The starting design is a 65-residue minibinder against an ArnR1-like winged helix-turn-helix domain-containing protein from Sulfolobaceae.

Target: MLQLAQNGIRKTSLMAGARISFDLLKKYLSLLEAWNLIEEKDRMLYLTPKGIMALNLLNRLASIKEEEARLEREIEELIPVSEVAPQSPLDRVKEILARNRISYREINNSVFVANLEICEENDCRKGYIFVSRPRVILGKKFLVYSDGKRVQILKNDESSIKRILGIELAHQ

Starting design: NDDEEITFNLESMSPNSVAIAILILLAIAKEKKKEAGDDDEDKDFARFAHDAALEALKALRRRQQ

Computed backbone of the complex, before any changes:
Amino acid sequence: MLQLAQNGIRKTSLMAGARISFDLLKKYLSLLEAWNLIEEKDRMLYLTPKGIMALNLLNRLASIKEEEARLEREIEELIPVSEVAPQSPLDRVKEILARNRISYREINNSVFVANLEICEENDCRKGYIFVSRPRVILGKKFLVYSDGKRVQILKNDESSIKRILGIELAHQ
Amino acid sequence: NDDEEITFNLESMSPNSVAIAILILLAIAKEKKKEAGDDDEDKDFARFAHDAALEALKALRRRQQ
Repeated sequence: MLQLAQNGIRKTSLMAGARISFDLLKKYLSLLEAWNLIEEKDRMLYLTPKGIMALNLLNRLASIKEEEARLEREIEELIPVSEVAPQSPLDRVKEILARNRISYREINNSVFVANLEICEENDCRKGYIFVSRPRVILGKKFLVYSDGKRVQILKNDESSIKRILGIELAHQ
Repeated sequence: NDDEEITFNLESMSPNSVAIAILILLAIAKEKKKEAGDDDEDKDFARFAHDAALEALKALRRRQQ
């Protein structure tokens, strides 16, 4: 269960911590208020009991996904399965890395560029475990980048991949 | 294109701000799923907004340790 104080926050604090258009932020805050997941009092935003319930349900879902990943690893250790890999966005990422002469390691269906893990959604199941290393969750059209300090949703294109690589390689 | 790019700088946000950002990501996921209708591509924005919510939740859980 998440432990959250019943403190208000300002919309400006959300905007300062986010890269999202003001119109889009306003739209979704209005939806959250209409759904009674948040409320606004004196220019402050508060979580409602329903909002806290939604977060606790998401937290329970995250715990279930972590247990599922653990059990699947245990099954893989006991029961060999066919290694028929579908065509994947990860193959495209490896091509991008090779073209740009960027060294990478491949371990257990994940590609590592320095400390950055790049994997497809099903193989990123370890990402529902409390690990803070940077990672990219790949889809065909979109990706999620998270480094423990930020979370981003981007198009899965070469420009976005290069931008993430620029961020992570600058830390080396 | 740029309207689909969303970033939350979780490190600079209070726990309650991160919680509201997670709810925003869930709202995005729900609305985009409704807009997608029955015709799905293999992956769509709604699923990845939900994944981003889970990643932000992971960050929030770690801060409470």

The binder's short strand makes backbone hydrogen bonds with target G17, R19, V151 and I153. Its first helix lies against a largely hydrophobic surface around target Y28, L47 and L55, and its second runs past target F142, V144 and L58. All structures and binding outcomes here are computed, with no experiment behind them. Each variant makes substitutions in the binder and is compared with the baseline, the best design so far.

## Variant 1

Q: What do E4→P and A52→Y do?

A: They are expected to hurt. Position 4 trades target F142 for L24, and the second helix's position 52 leaves target V144 and I153 for I129. The binder shifts and loses its backbone bond to target I153. Tyrosine may be too large for the alanine's site, though proline could also contribute.

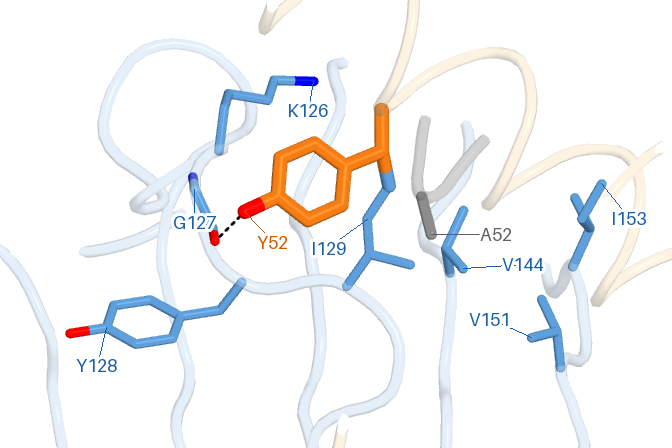
A52→Y near target I129, V144 and I153, with the old side chain gray, the new one orange and target residues blue. These views use one predicted model apiece and draw its polar contacts as dashes; the text follows the consensus of the predictions, so the two can differ.

## Variant 2

Q: How do F8→Y and A52→E fare?

A: This pair is expected to hurt badly. In the strand, position 8 loses its backbone bond to target V151 and bonds with A18 instead. Position 52 again abandons target V144 and I153, suggesting that this nonpolar site prefers a small, uncharged residue.

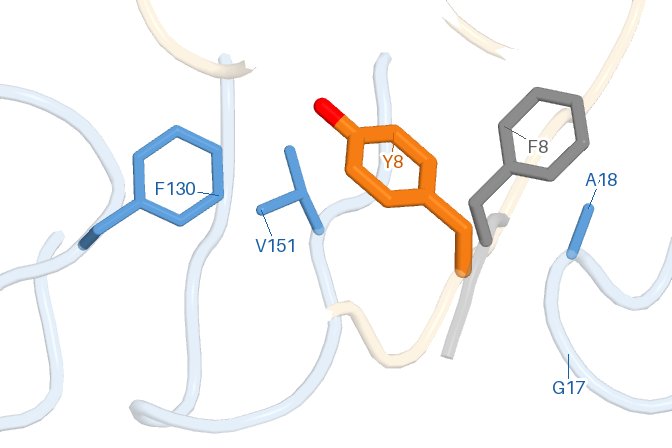
F8→Y with target G17, A18, F130 and V151.

## Variant 3

Q: What about K58→E and Q64→L, late in the second helix?

A: They are expected to help, and both enter the baseline. Position 58 gives up a hydrogen bond to target V131 and escapes the positive R135, although it now sits near the negative E66. Position 64 exchanges a hydrogen bond to target Q3 for hydrophobic contact with target L2 and L4. Either change could supply the gain.

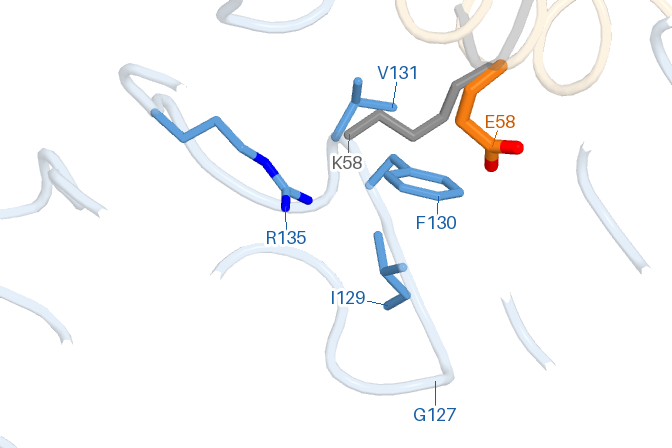
K58→E with target F130, V131 and R135.

## Variant 4

Q: What follows from E11→L and F45→L?

A: The pair is expected to hurt. Loop position 11 keeps its backbone bond to target K149, but leucine cannot form the salt bridge. The smaller helix residue at 45 still touches target F142 but no longer reaches I153.

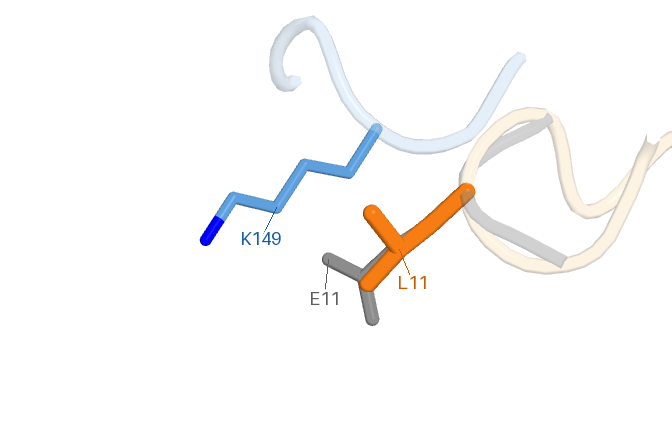
E11→L beside target K149.

## Variant 5

Q: What is the effect of E4→M and S17→E?

A: Little change is expected, so the baseline stays. Methionine rests against target F142 as glutamate did. In the first helix, the new glutamate keeps contact with target I9 and adds a hydrogen bond to target S13, with no net benefit to the pair.

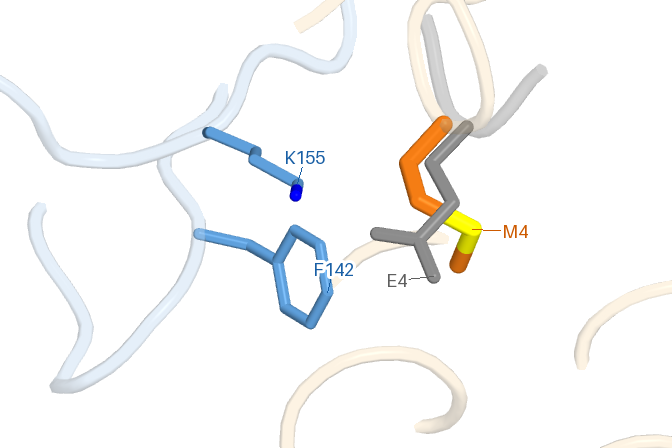
E4→M with target F142 and K155.

## Variant 6

Q: How does the design take E4→W, E5→Y, N16→Y and H50→Y?

A: These aromatics are expected to hurt. Position 5 forfeits salt bridges to target R19 and R163. Position 16, at the start of the first helix, swaps hydrogen bonds to the backbone of target A5 and N7 for bonds to Q6 and L47 and broader packing. Position 4 stays on target F142, and position 50 settles against target L58. The added packing apparently fails to repay the losses.

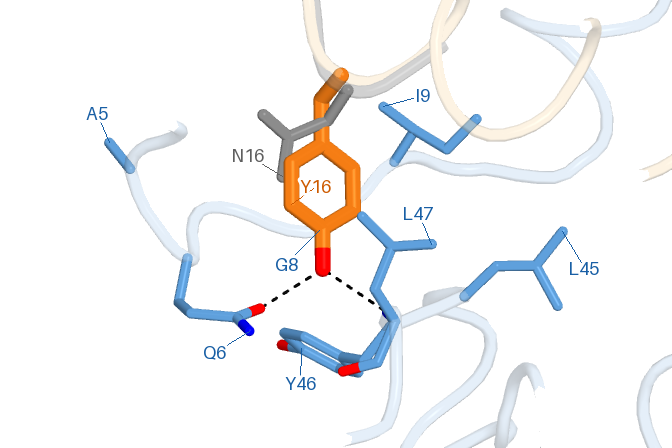
N16→Y with target A5, Q6, I9, Y46 and L47.

## Variant 7

Q: What comes of E5→A, E11→F, I24→T and L25→Y?

A: The set is expected to hurt. Replacing the glutamates removes salt bridges to target R19, R163 and K149. In the first helix, threonine only grazes target L29, which isoleucine packed against. The tyrosine gains a hydrogen bond to target V151 and contact with I153, seemingly too little to compensate.

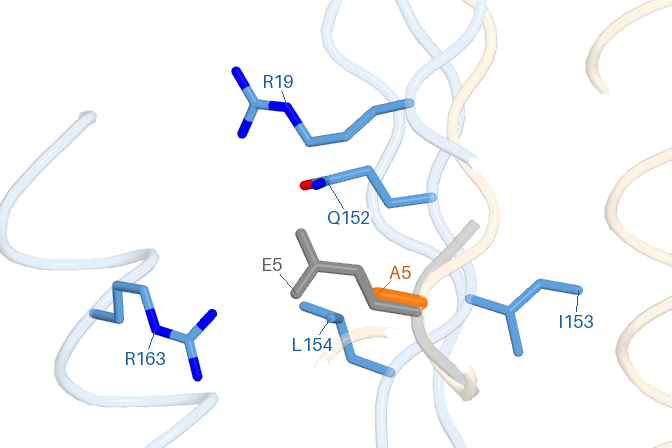
E5→A with target R19, L154 and R163.

## Variant 8

Q: How do A19→E and I22→V affect the first helix?

A: Together they are expected to hurt. Valine keeps the contact with target L55. Glutamate brings a charge among target M1, L4, L47 and L55, and binder I20 loses touch with target I38 and L47. An unpaired charge in such greasy surroundings is a plausible cause.

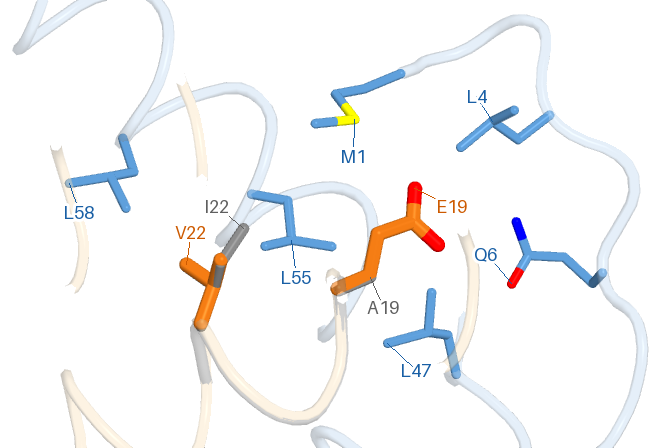
A19→E and I22→V with target M1, L4, L47 and L55.

## Variant 9

Q: What happens with D3→P, N16→S, L25→F and A59→K?

A: The combination is expected to hurt. Serine bonds to the backbone of target L4, giving up asparagine's bonds to A5 and N7. Phenylalanine gains packing against target V151 and I153, lysine bonds to target D147's backbone, and proline makes no lasting contact. The lost asparagine is a suspect, though it is not tested alone.

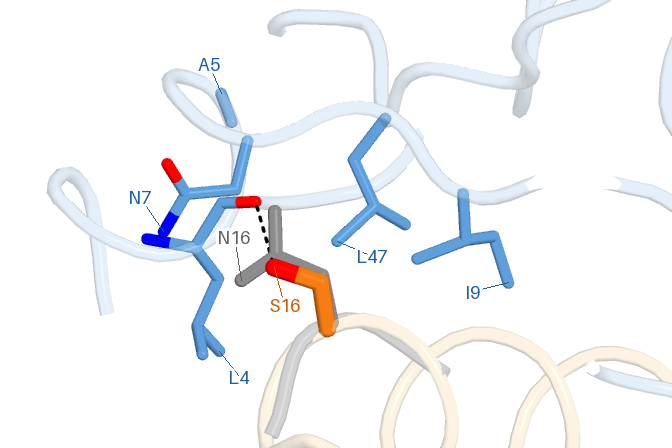
N16→S with target L4, A5 and N7.

## Variant 10

Q: Where do T7→S and K30→E leave the design?

A: They are expected to make little difference and are not kept. Serine preserves the strand's backbone bond to target R19, and its hydroxyl can stand in for threonine's at target Q152. Position 30 has little contact with the target before or after.

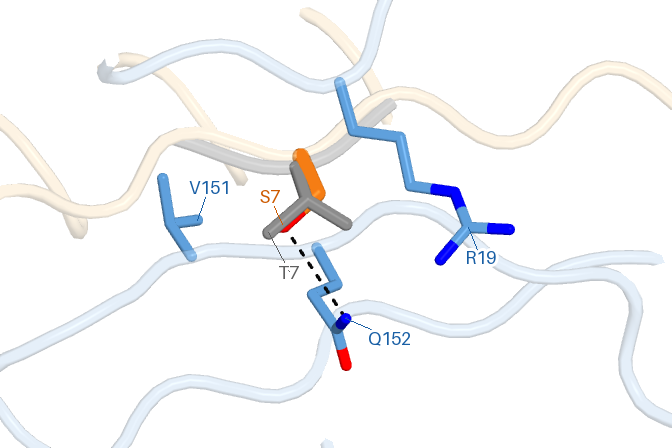
T7→S with target R19, V151 and Q152.

## Variant 11

Q: What results from N9→D and R61→N?

A: Predicted binding stays about level, and the baseline stands. Position 9 holds target G17 through its backbone, which aspartate leaves intact. In the second helix, asparagine takes over arginine's hydrogen bond to target N59.

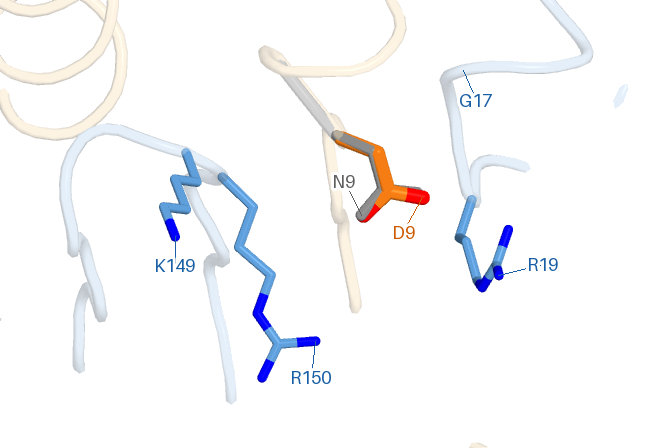
N9→D with target G17, R19, K149 and R150.

## Variant 12

Q: What do T7→A, S12→Q, A56→W and E58→M bring?

A: They are expected to hurt greatly. Alanine keeps the backbone bond to target R19 but has no hydroxyl for target Q152. Glutamine finds no stable partner, while methionine lies against target A62 and E66. Position 56, formerly close to target V151, now just brushes G127. The binder shifts, perhaps to accommodate the tryptophan.

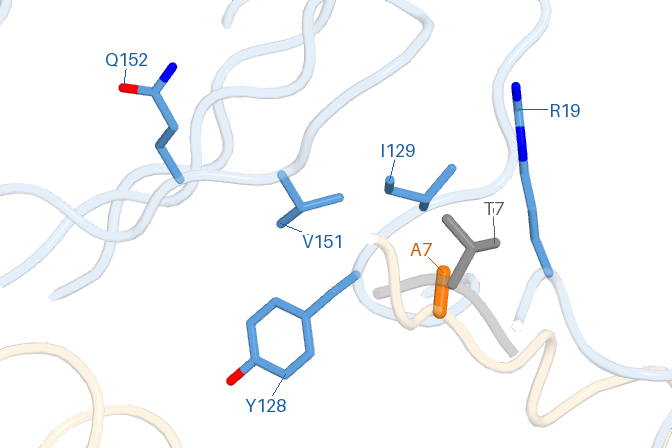
T7→A with target R19, V151 and Q152.

## Variant 13

Q: How do E5→D, I20→R, D44→Y and E55→D turn out?

A: A large penalty comes with them: they are expected to hurt, and the model cannot place the binder reliably. Previously E5 paired with target R19 and R163, D44 bonded to target K141, and E55 to target S146. Binder I20 sat among target I9, I38 and L47, a hydrophobic patch that should suit arginine poorly. With no dependable structure, the cause remains uncertain.

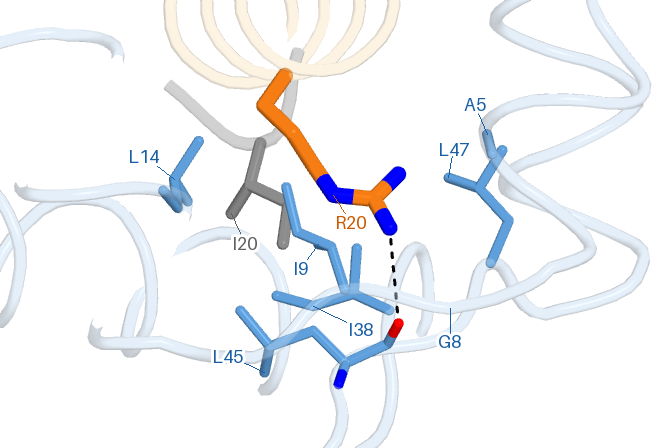
I20→R with target I9, I38, L45 and L47.

## Variant 14

Q: What is the outcome of F8→I and A56→R?

A: The two are expected to hurt severely. Isoleucine retains the backbone bond to target V151 but loses the ring's packing on A18 and V151. Arginine moves against target V151 and bonds to S146. Binder I6 also loses its backbone bond to target I153, suggesting that the strand pairing is disturbed.

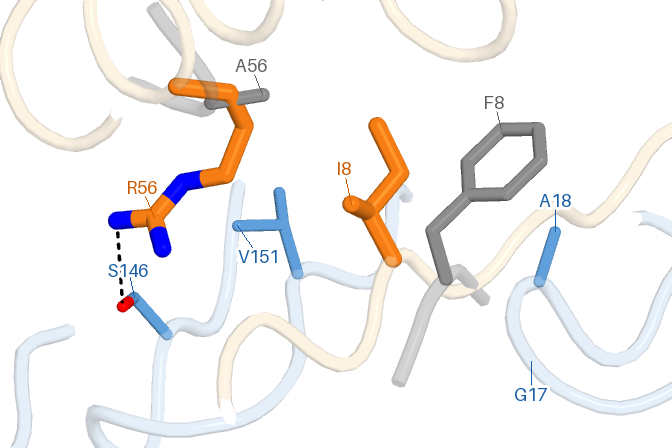
F8→I and A56→R with target G17, A18, S146 and V151.

## Variant 15

Q: What about L10→V, A19→G, I22→T and F48→A?

A: These are expected to help, and all join the baseline. Valine keeps leucine's contacts with target K149, R150 and V151, and threonine stays on target L55. Glycine loosens contact with target L47, while binder L23 now reaches target G51. Position 48 sheds broad packing across target I137, L138, G139 and F142 to V144. The contacts do not readily explain the gain, though smaller side chains might let the helices settle closer.

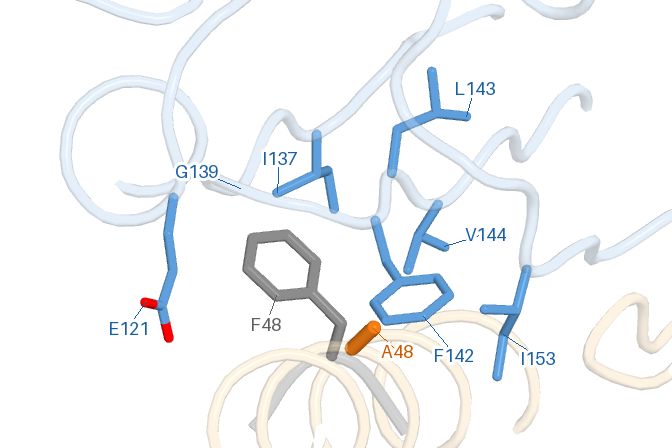
F48→A with target I137, F142, V144 and I153.

## Variant 16

Q: What do I20→P, E41→A, A48→V and L64→V do?

A: They are expected to hurt substantially. Proline loses target I38 and may distort the first helix. Position 41 mostly withdraws from target F142, and position 64 no longer reaches target L2 and L4. Valine at 48 adds packing around target F142 and V144, without rescuing the set.

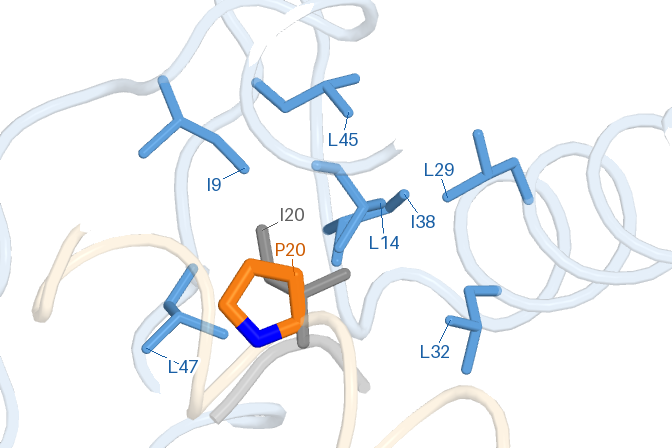
I20→P with target I9, I38, L45 and L47.

## The overall best design

Variant 15 is the best, with a confidently modelled interface and predicted binding far better than the start. It carries L10→V, A19→G, I22→T, F48→A, K58→E and Q64→L.

Final design: NDDEEITFNVESMSPNSVGIATLILLAIAKEKKKEAGDDDEDKDFARAAHDAALEALEALRRRLQ

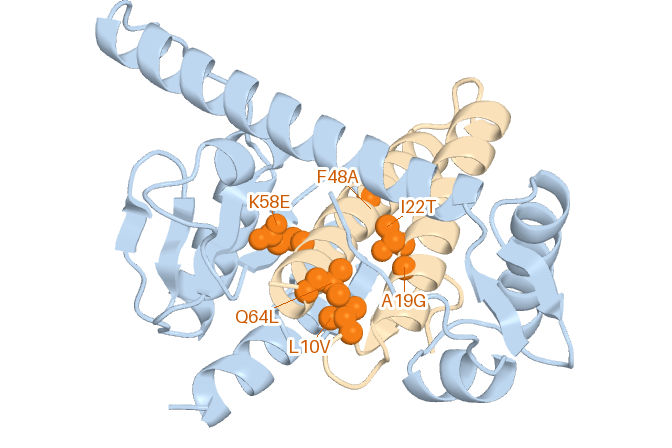
The final complex, with the target pale blue, the binder pale orange and side chains that differ from the start as orange spheres.

## What this target wants

Because every variant combines substitutions, preferences at single positions are inferences. The predictions favor keeping the backbone pairing of binder residues 6 to 11, with phenylalanine at 8 and a small hydroxyl side chain at 7 for target Q152. They also favor glutamate at 5 facing target R19 and R163, glutamate at 11 beside target K149, and asparagine at 16 for the target's backbone.

On the binder's helices, the favored designs have hydrophobic I20, L23 and I24 against the surface formed by target I9, L29, L32, I38 and L47. They keep F45 on target F142 and I153, and place L64 on target L2 and L4. Small residues appear to suit binder positions 19, 48, 52 and 56, while 4, 9, 17, 30 and 61 tolerate some change.

The predictions argue against charge at 19, 20 or 52, proline at 20, bulk at 52 or 56, and changes that disturb the strand pairing. Extra contacts alone do not reliably improve predicted binding.